Binding a PqqD family protein with a helical minibinder

The surface that the binder covers on this PqqD family protein is largely acidic. Aspartates and glutamates project from helices and loops, with methionines and aromatic rings set among them.

Target: MSQIASFYLLKDGQRQELSNGDCSGAVYMAIWDWCESELDLDVRFPAPQTENTLDCALLEGELASELLATLREQSLPELAAEIAADWELPTEAVQSGLETLRSHLELVQSDAALLYEMT

Starting binder, 90 residues: PRISFEEFLEHLAEGMKEVLGMSEGEIRAVLEENREYFEFTHRQYLRNGSYSLTYRLLAKTFNPLLKKFSKEKRTAFRKYLRQFVAYLMQ

Predicted complex (target, then binder):
């Protein structure tokens, strides 16, 4: 998988680019799949009826708070090993992606959102 | 390869049968209940050829069904979906 993952902080009508932690798109695919399947978190992207839907996730409000709390409570090395085994990815790469995601979520406040896009 | 919508559904049905152990009637119900989403996913796969989007759309559609199954079966089915999408992108 060679697609590019991008993160943006959306605040005050502006879009600030954030690092993807030099992690591959496959790492973030695995992380989102885990969030949706194991945490029952609806990491939203546009409804299926739109013909130009991007692969994206929008994290704000209670969803962002719940994910951040979970990432703070988990042992990230152990979580990364579980996710990496399922996806046959290097554990250290998944851990780096989880750490990057946690750092970005710490920037999300009541009037901000984290946007993820795969292109 | 580029496959028809009927062939696309046949691959999904095979996974539900072989990995989840579902009956033909159960499979038919899932395919009909989610037909709009599968049609959308098939169109996106043909239009964009994006592995990540195609997989994510399928996973999102199946997640409610998969909650009825053990973690072992959920993991195996998602792996089947990833393998199927990889095949679509060849």
């Amino acid at each position: 998988m060679s697609q590019i993952a991008s993160f943006y902080l959306l605040k005050d009508g502006q879009r600030q680019e954030l690092s993807n932690g030099d992690c591959s798109g496959a790492v973030y695919m695995a992380i989102w799949d885990w969030c949706e399947s194991e945490l029952d978190l609806d990491v939203r992207f546009p409804a299926p009826q739109t013909e130009n839907t991007l692969d994206c996730a929008l994290l704000e409000g209670e969803l962002a708070s719940e994910l951040l709390a979970t990432l703070r409570e988990q042992s990230l090395p152990e979580l990364a090993a579980e996710i990496a085994a399922d996806w046959e990815l290097p554990t250290e790469a998944v851990q780096s992606g989880l750490e990057t995601l946690r750092s970005h979520l710490e920037l999300v406040q009541s009037d901000a959102a984290l946007l993820y896009e795969m292109t | 390869p580029r496959i028809s919508f009927e062939e696309f559904l046949e691959h999904l049905a095979e996974g539900m049968k072989e990995v989840l152990g579902m009956s033909e009637g159960e499979i038919r119900a899932v395919l009909e209940e989610n037909r709009e989403y599968f049609e959308f996913t098939h169109r996106q796969y043909l239009r964009n050829g994006s592995y990540s989007l195609t997989y994510r759309l399928l996973a999102k559609t199946f997640n409610p069904l998969l909650k009825k199954f053990s973690k072992e079966k959920r993991t195996a089915f998602r792996k089947y979906l990833r393998q199927f999408v990889a095949y679509l992108m060849q």

The binder meets this surface mainly through its third and fourth helices. All structures and effects on binding described here are computed, not measured. Each trial mutates the working design, the best so far, and is compared with it. Target residues are labelled as such, and all others belong to the binder.

Trial 1. Y55→F + A59→H alters helix 3, where Y55 lies against target M29, D33 and W87 and hydrogen-bonds to that aspartate, which A59 only grazes. The pair is predicted to impair binding severely. No reliable complex emerges. Losing the hydroxyl or crowding the aspartate with histidine could be responsible.

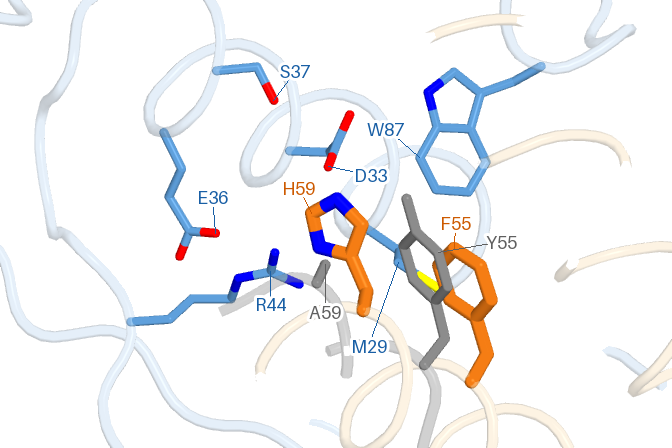
Y55→F + A59→H near target M29, D33 and W87, with old side chains gray, new ones orange and target residues blue. In every panel, a dashed line is a polar contact in that particular model; the text follows the consensus of the predictions, so the two can differ.

Trial 2. Q44→N + K68→A shortens a helix 2 glutamine that brushes target E51 and a helix 3 lysine with no regular partner. Predicted binding is essentially unchanged. N44 just reaches target T53 and A68 makes no lasting contact, suggesting that the trimmed atoms contribute little.

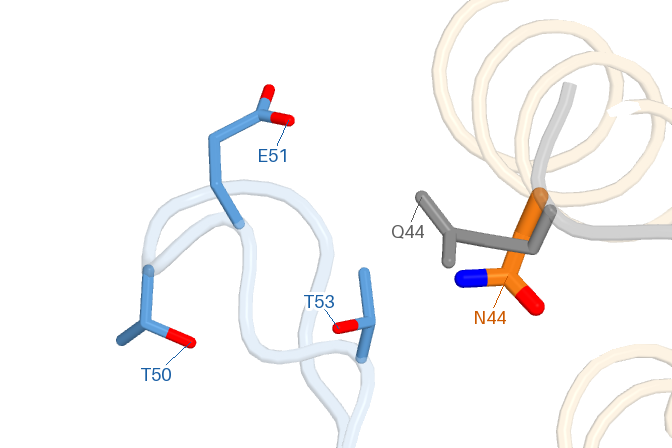
Q44→N beside target T50, E51 and T53.

Trial 3. R56→L replaces a helix 3 arginine that forms salt bridges with target E36 and D55, hydrogen-bonds to the target backbone and rests on target F45. The mutation is predicted to leave binding about the same. L56 settles against target R44 and P46, while Y37, F40 and L57 find new contacts along that loop, which may offset the lost polar bonds.

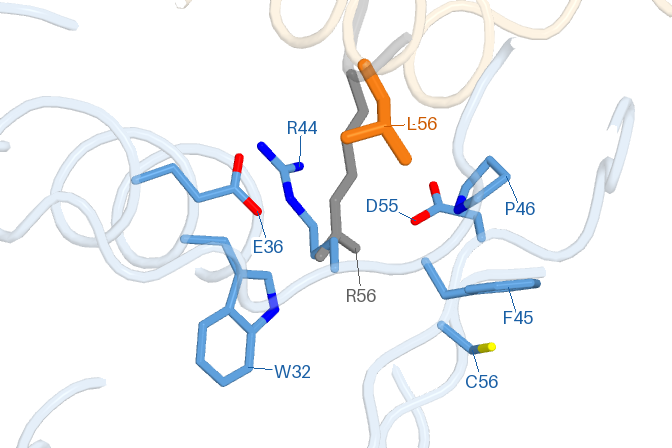
R56→L among target E36, R44, F45, P46 and D55.

Trial 4. R78→H changes a helix 4 residue that pairs with target D33 and E38 and leans on target S37. A large impairment of binding is predicted. Histidine only skims target D33 and S37, and R82 loses its salt bridge to target D86. The short, mostly neutral ring probably lacks the reach and charge needed here.

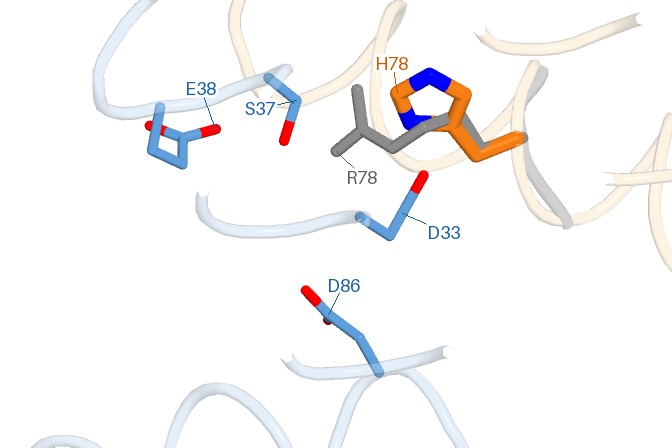
R78→H with target D33, S37, E38 and D86.

Trial 5. K60→A + R78→Y exchanges the same arginine along with a helix 3 lysine that pairs with target D42 and touches target F45. Together they are predicted to impair binding greatly. The binder has no dependable placement, plausibly because two positive charges facing acidic partners disappear at once.

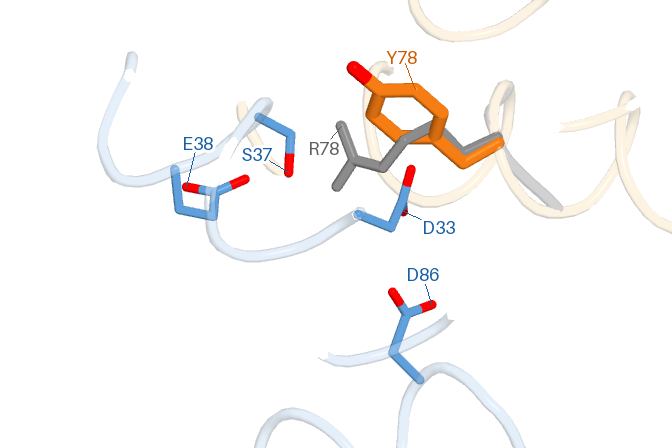
R78→Y, overlaid on the earlier design's pose, near target D33, S37 and E38.

Trial 6. A59→R + K60→R changes neighbours in helix 3, the alanine grazing target D33 and the lysine engaging target D42 and F45. The pair is predicted to improve binding and enters the working design. R59 forms a salt bridge with target D33, while R60 makes only glancing contacts. The new ion pair is a plausible contributor, though this trial cannot separate the mutations.

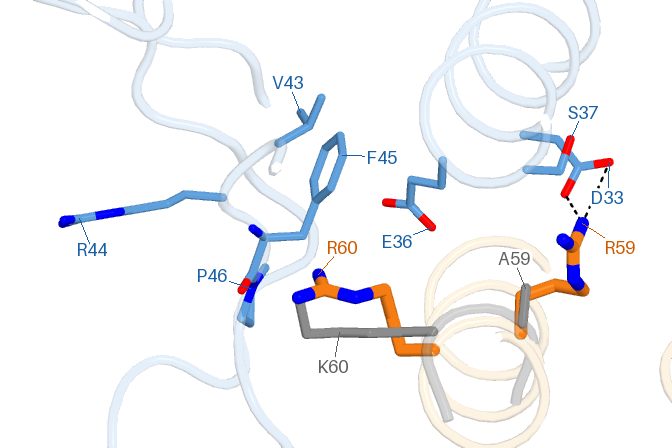
A59→R + K60→R facing target D33, E36, R44 and F45.

Trial 7. T75→K lengthens a helix 4 residue in faint contact with target D86. It is predicted to impair binding. The lysine lies against that aspartate without forming a salt bridge, and K71 loses its bridge to target E82. Another charge on this already basic helix may disturb existing pairings.

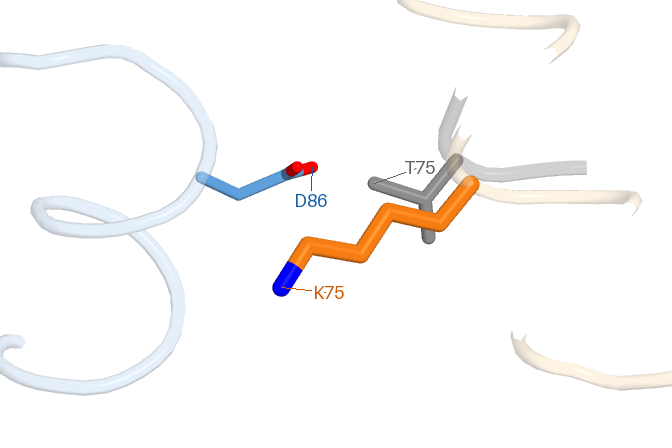
T75→K next to target D86.

Trial 8. Y55→K + R78→T replaces the tyrosine lying on target D33 and W87 and the arginine now paired with target D33 and D86. The prediction is severely impaired binding, and no convincing bound arrangement is found. Lysine lacks a flat ring and threonine lacks length and charge, so either or both could be responsible.

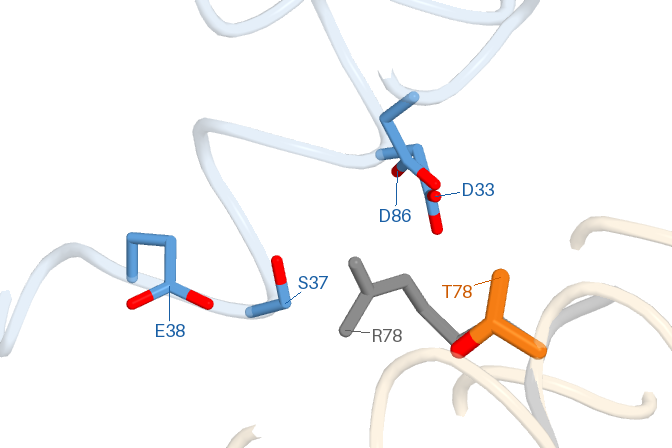
R78→T, superimposed on the earlier design's pose, near target D33, E38 and D86.

Trial 9. Q44→L + R82→M makes two positions nonpolar. Q44 brushes target T53, while R82, in helix 4, bridges target D33 and D86, hydrogen-bonds to the latter's backbone and covers target W87. The combination is predicted to impair binding sharply. M82 keeps only the tryptophan contact, and L44 has no stable partner. Loss of the arginine's polar network seems the likelier cause, but it is not isolated.

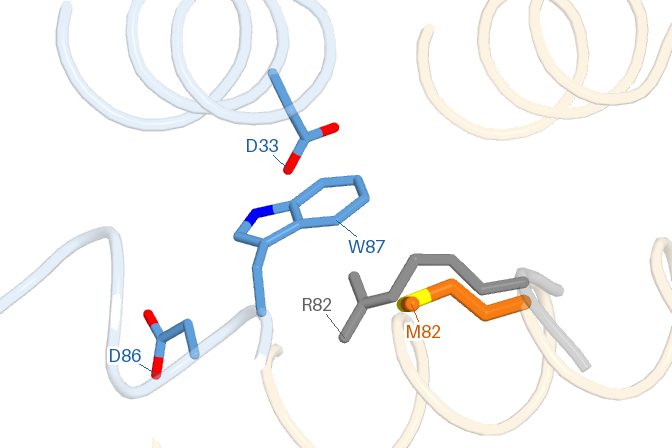
R82→M with target D33, D86 and W87.

Trial 10. E36→W + L53→F alters the binder's E36, in helix 2 and without a steady partner, and L53, in helix 3, which nestles against target D55 and bonds to it through the backbone. Binding is predicted to be heavily impaired. The modelled complex is too uncertain for contacts to show which larger side chain is at fault.

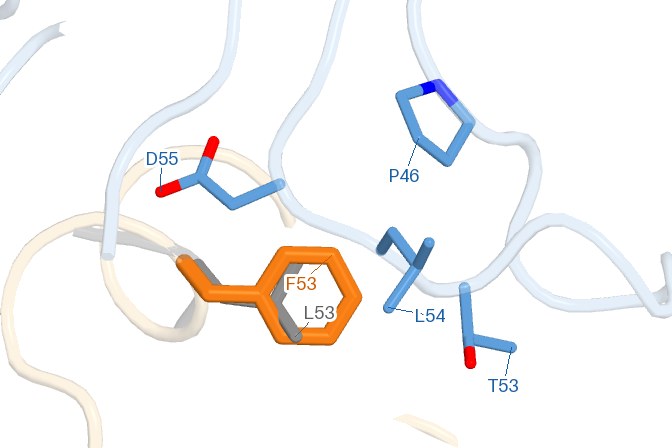
L53→F, placed on the earlier design's pose, beside target T53, L54 and D55.

Trial 11. Y37→N removes a helix 2 ring that has no persistent contact with the target. No appreciable change in binding is predicted. Asparagine also finds no partner, as would fit a peripheral position.

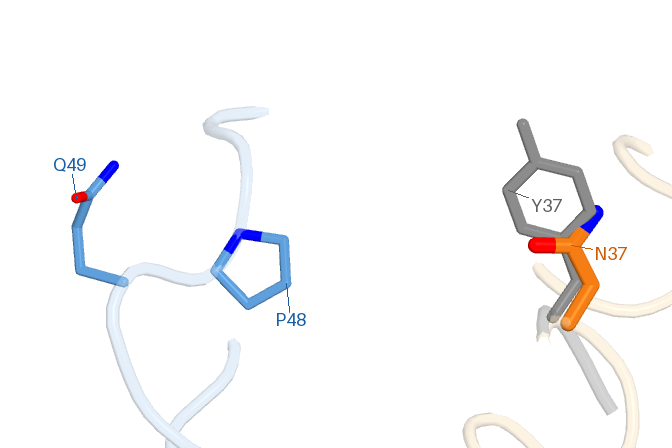
Y37→N near target P48 and Q49.

Trial 12. L53→W changes only the leucine lying against target D55. It is predicted to impair binding drastically, leaving the binder's position unresolved. Taken with trial 10, this suggests too little room for an aromatic ring.

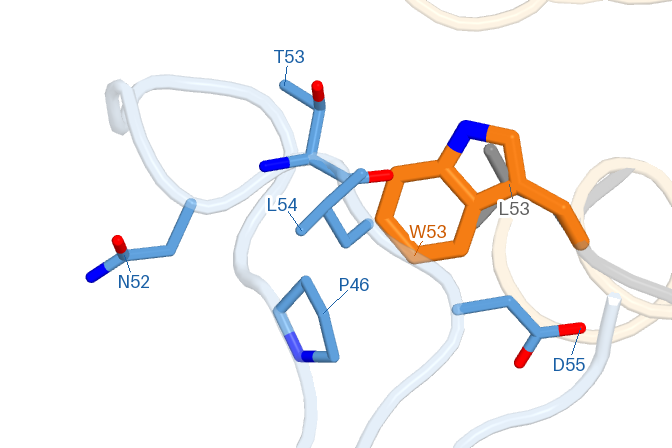
L53→W, overlaid on the earlier design's pose, among target P46, T53 and D55.

Trial 13. Y51→F removes the hydroxyl from a helix 3 ring resting on target M29. This is predicted to improve binding, and the working design adopts it. F51 touches both target M29 and W87, and R59 gains a salt bridge to target E36. A wholly nonpolar ring probably fits this hydrophobic patch better.

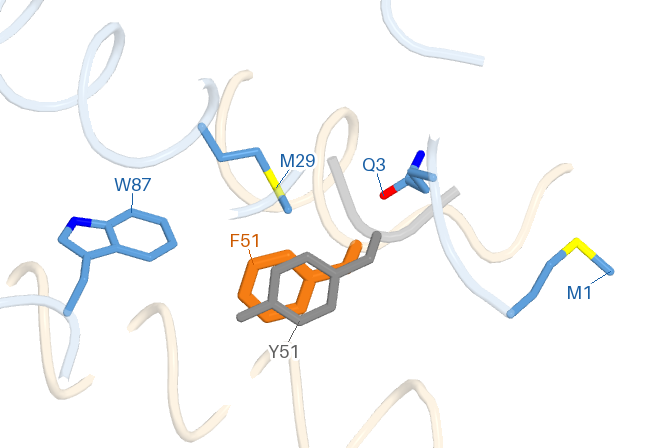
Y51→F beside target Q3, M29 and W87.

Trial 14. R78→Y, now on its own, replaces the arginine contacting target D33, S37 and E38. It is predicted to impair binding greatly. Tyrosine merely brushes the serine, and both salt bridges vanish. As with histidine, bulk apparently cannot substitute for a long, charged side chain.

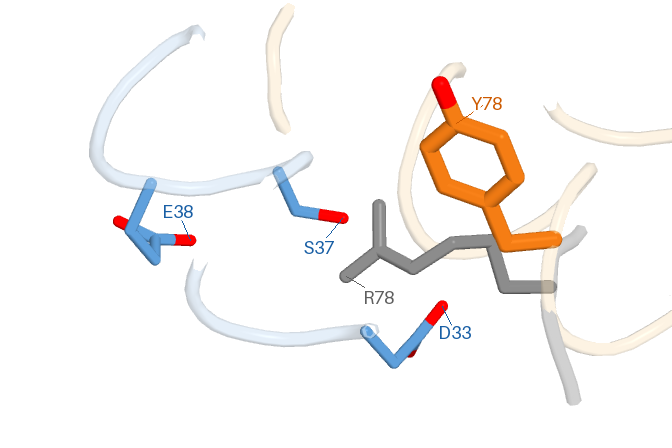
R78→Y facing target D33, S37 and E38.

Trial 15. R74→H exchanges another helix 4 arginine, this one paired with target E38. Predicted binding holds about level. Histidine rests on target S37, and contacts shift along helix 3. The lost bridge may be dispensable because R78 engages the same glutamate.

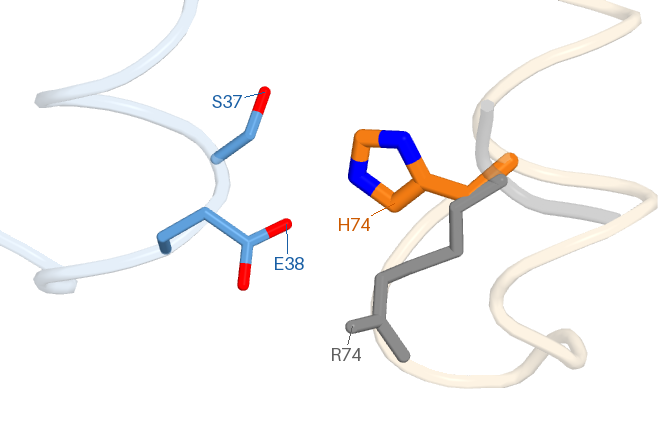
R74→H with target S37 and E38.

Trial 16. F69→Y adds a hydroxyl to a loop residue with no sustained target contact. The mutation is predicted to improve binding and is carried forward. Y69 has no steady partner either, although N63 gains a hydrogen bond to target S37 and R78 gives up its bridge to target D33. The effect may be indirect, as the contacts do not clearly explain it.

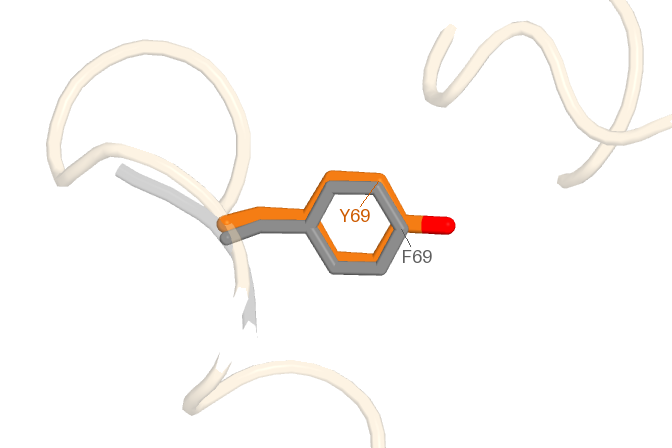
F69→Y, with no target residue near enough to be drawn.

Trial 17. R60→K restores the original lysine where arginine now lies on target F45. The reversal is predicted to impair binding. Lysine touches the same ring, so the contacts offer little explanation, though arginine's flat guanidinium group may suit an aromatic face better.

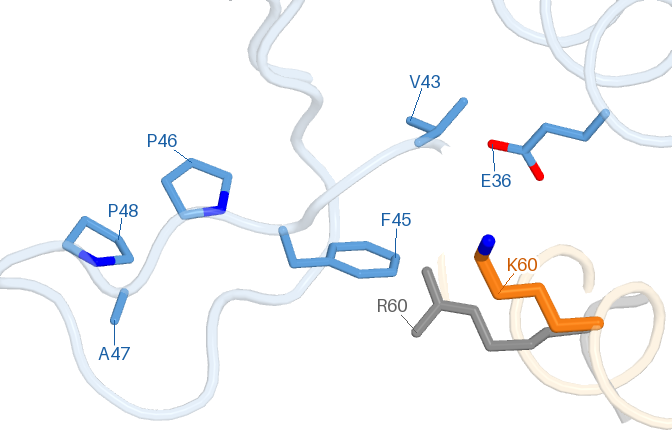
R60→K near target E36, F45 and P46.

The best design overall comes from trial 16 and carries Y51→F + A59→R + K60→R + F69→Y. Together these are predicted to improve binding greatly over the start, with a confidently modelled interface.

Final binder: PRISFEEFLEHLAEGMKEVLGMSEGEIRAVLEENREYFEFTHRQYLRNGSFSLTYRLLRRTFNPLLKKYSKEKRTAFRKYLRQFVAYLMQ

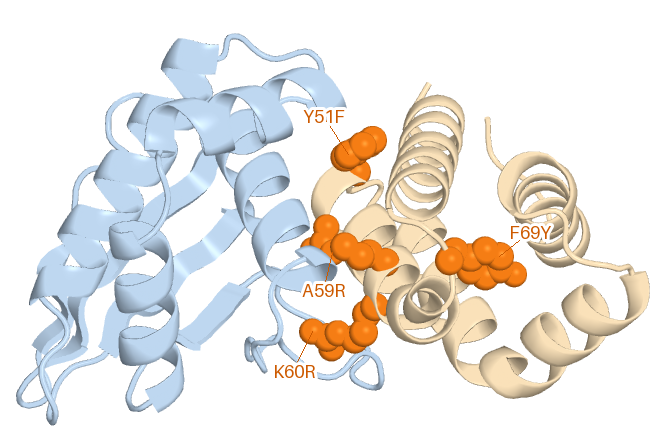
The final complex, with the target pale blue, the binder pale orange and side chains that differ from the start as orange spheres.

The predictions favor a binder that meets this target's acids with well-placed arginines. The clearest case is R78, against target S37 and E38. R59, bridging target D33 and E36, and R82, bridging target D33 and D86, fit the pattern, although their evidence comes from paired mutations. Alongside them, the models favor phenylalanine at 51 against target M29 and W87, arginine at 60 on target F45 and, for unclear reasons, tyrosine at 69. Leucine at 53 is worth keeping, as probably is Y55, which combines ring packing with a hydrogen bond to target D33.

Positions 37, 56 and 74 tolerate the replacements tried, so a modelled salt bridge is not always essential. The changes to avoid are aromatic bulk at 53, lysine at 75, and neutral side chains at 78 and probably at 82.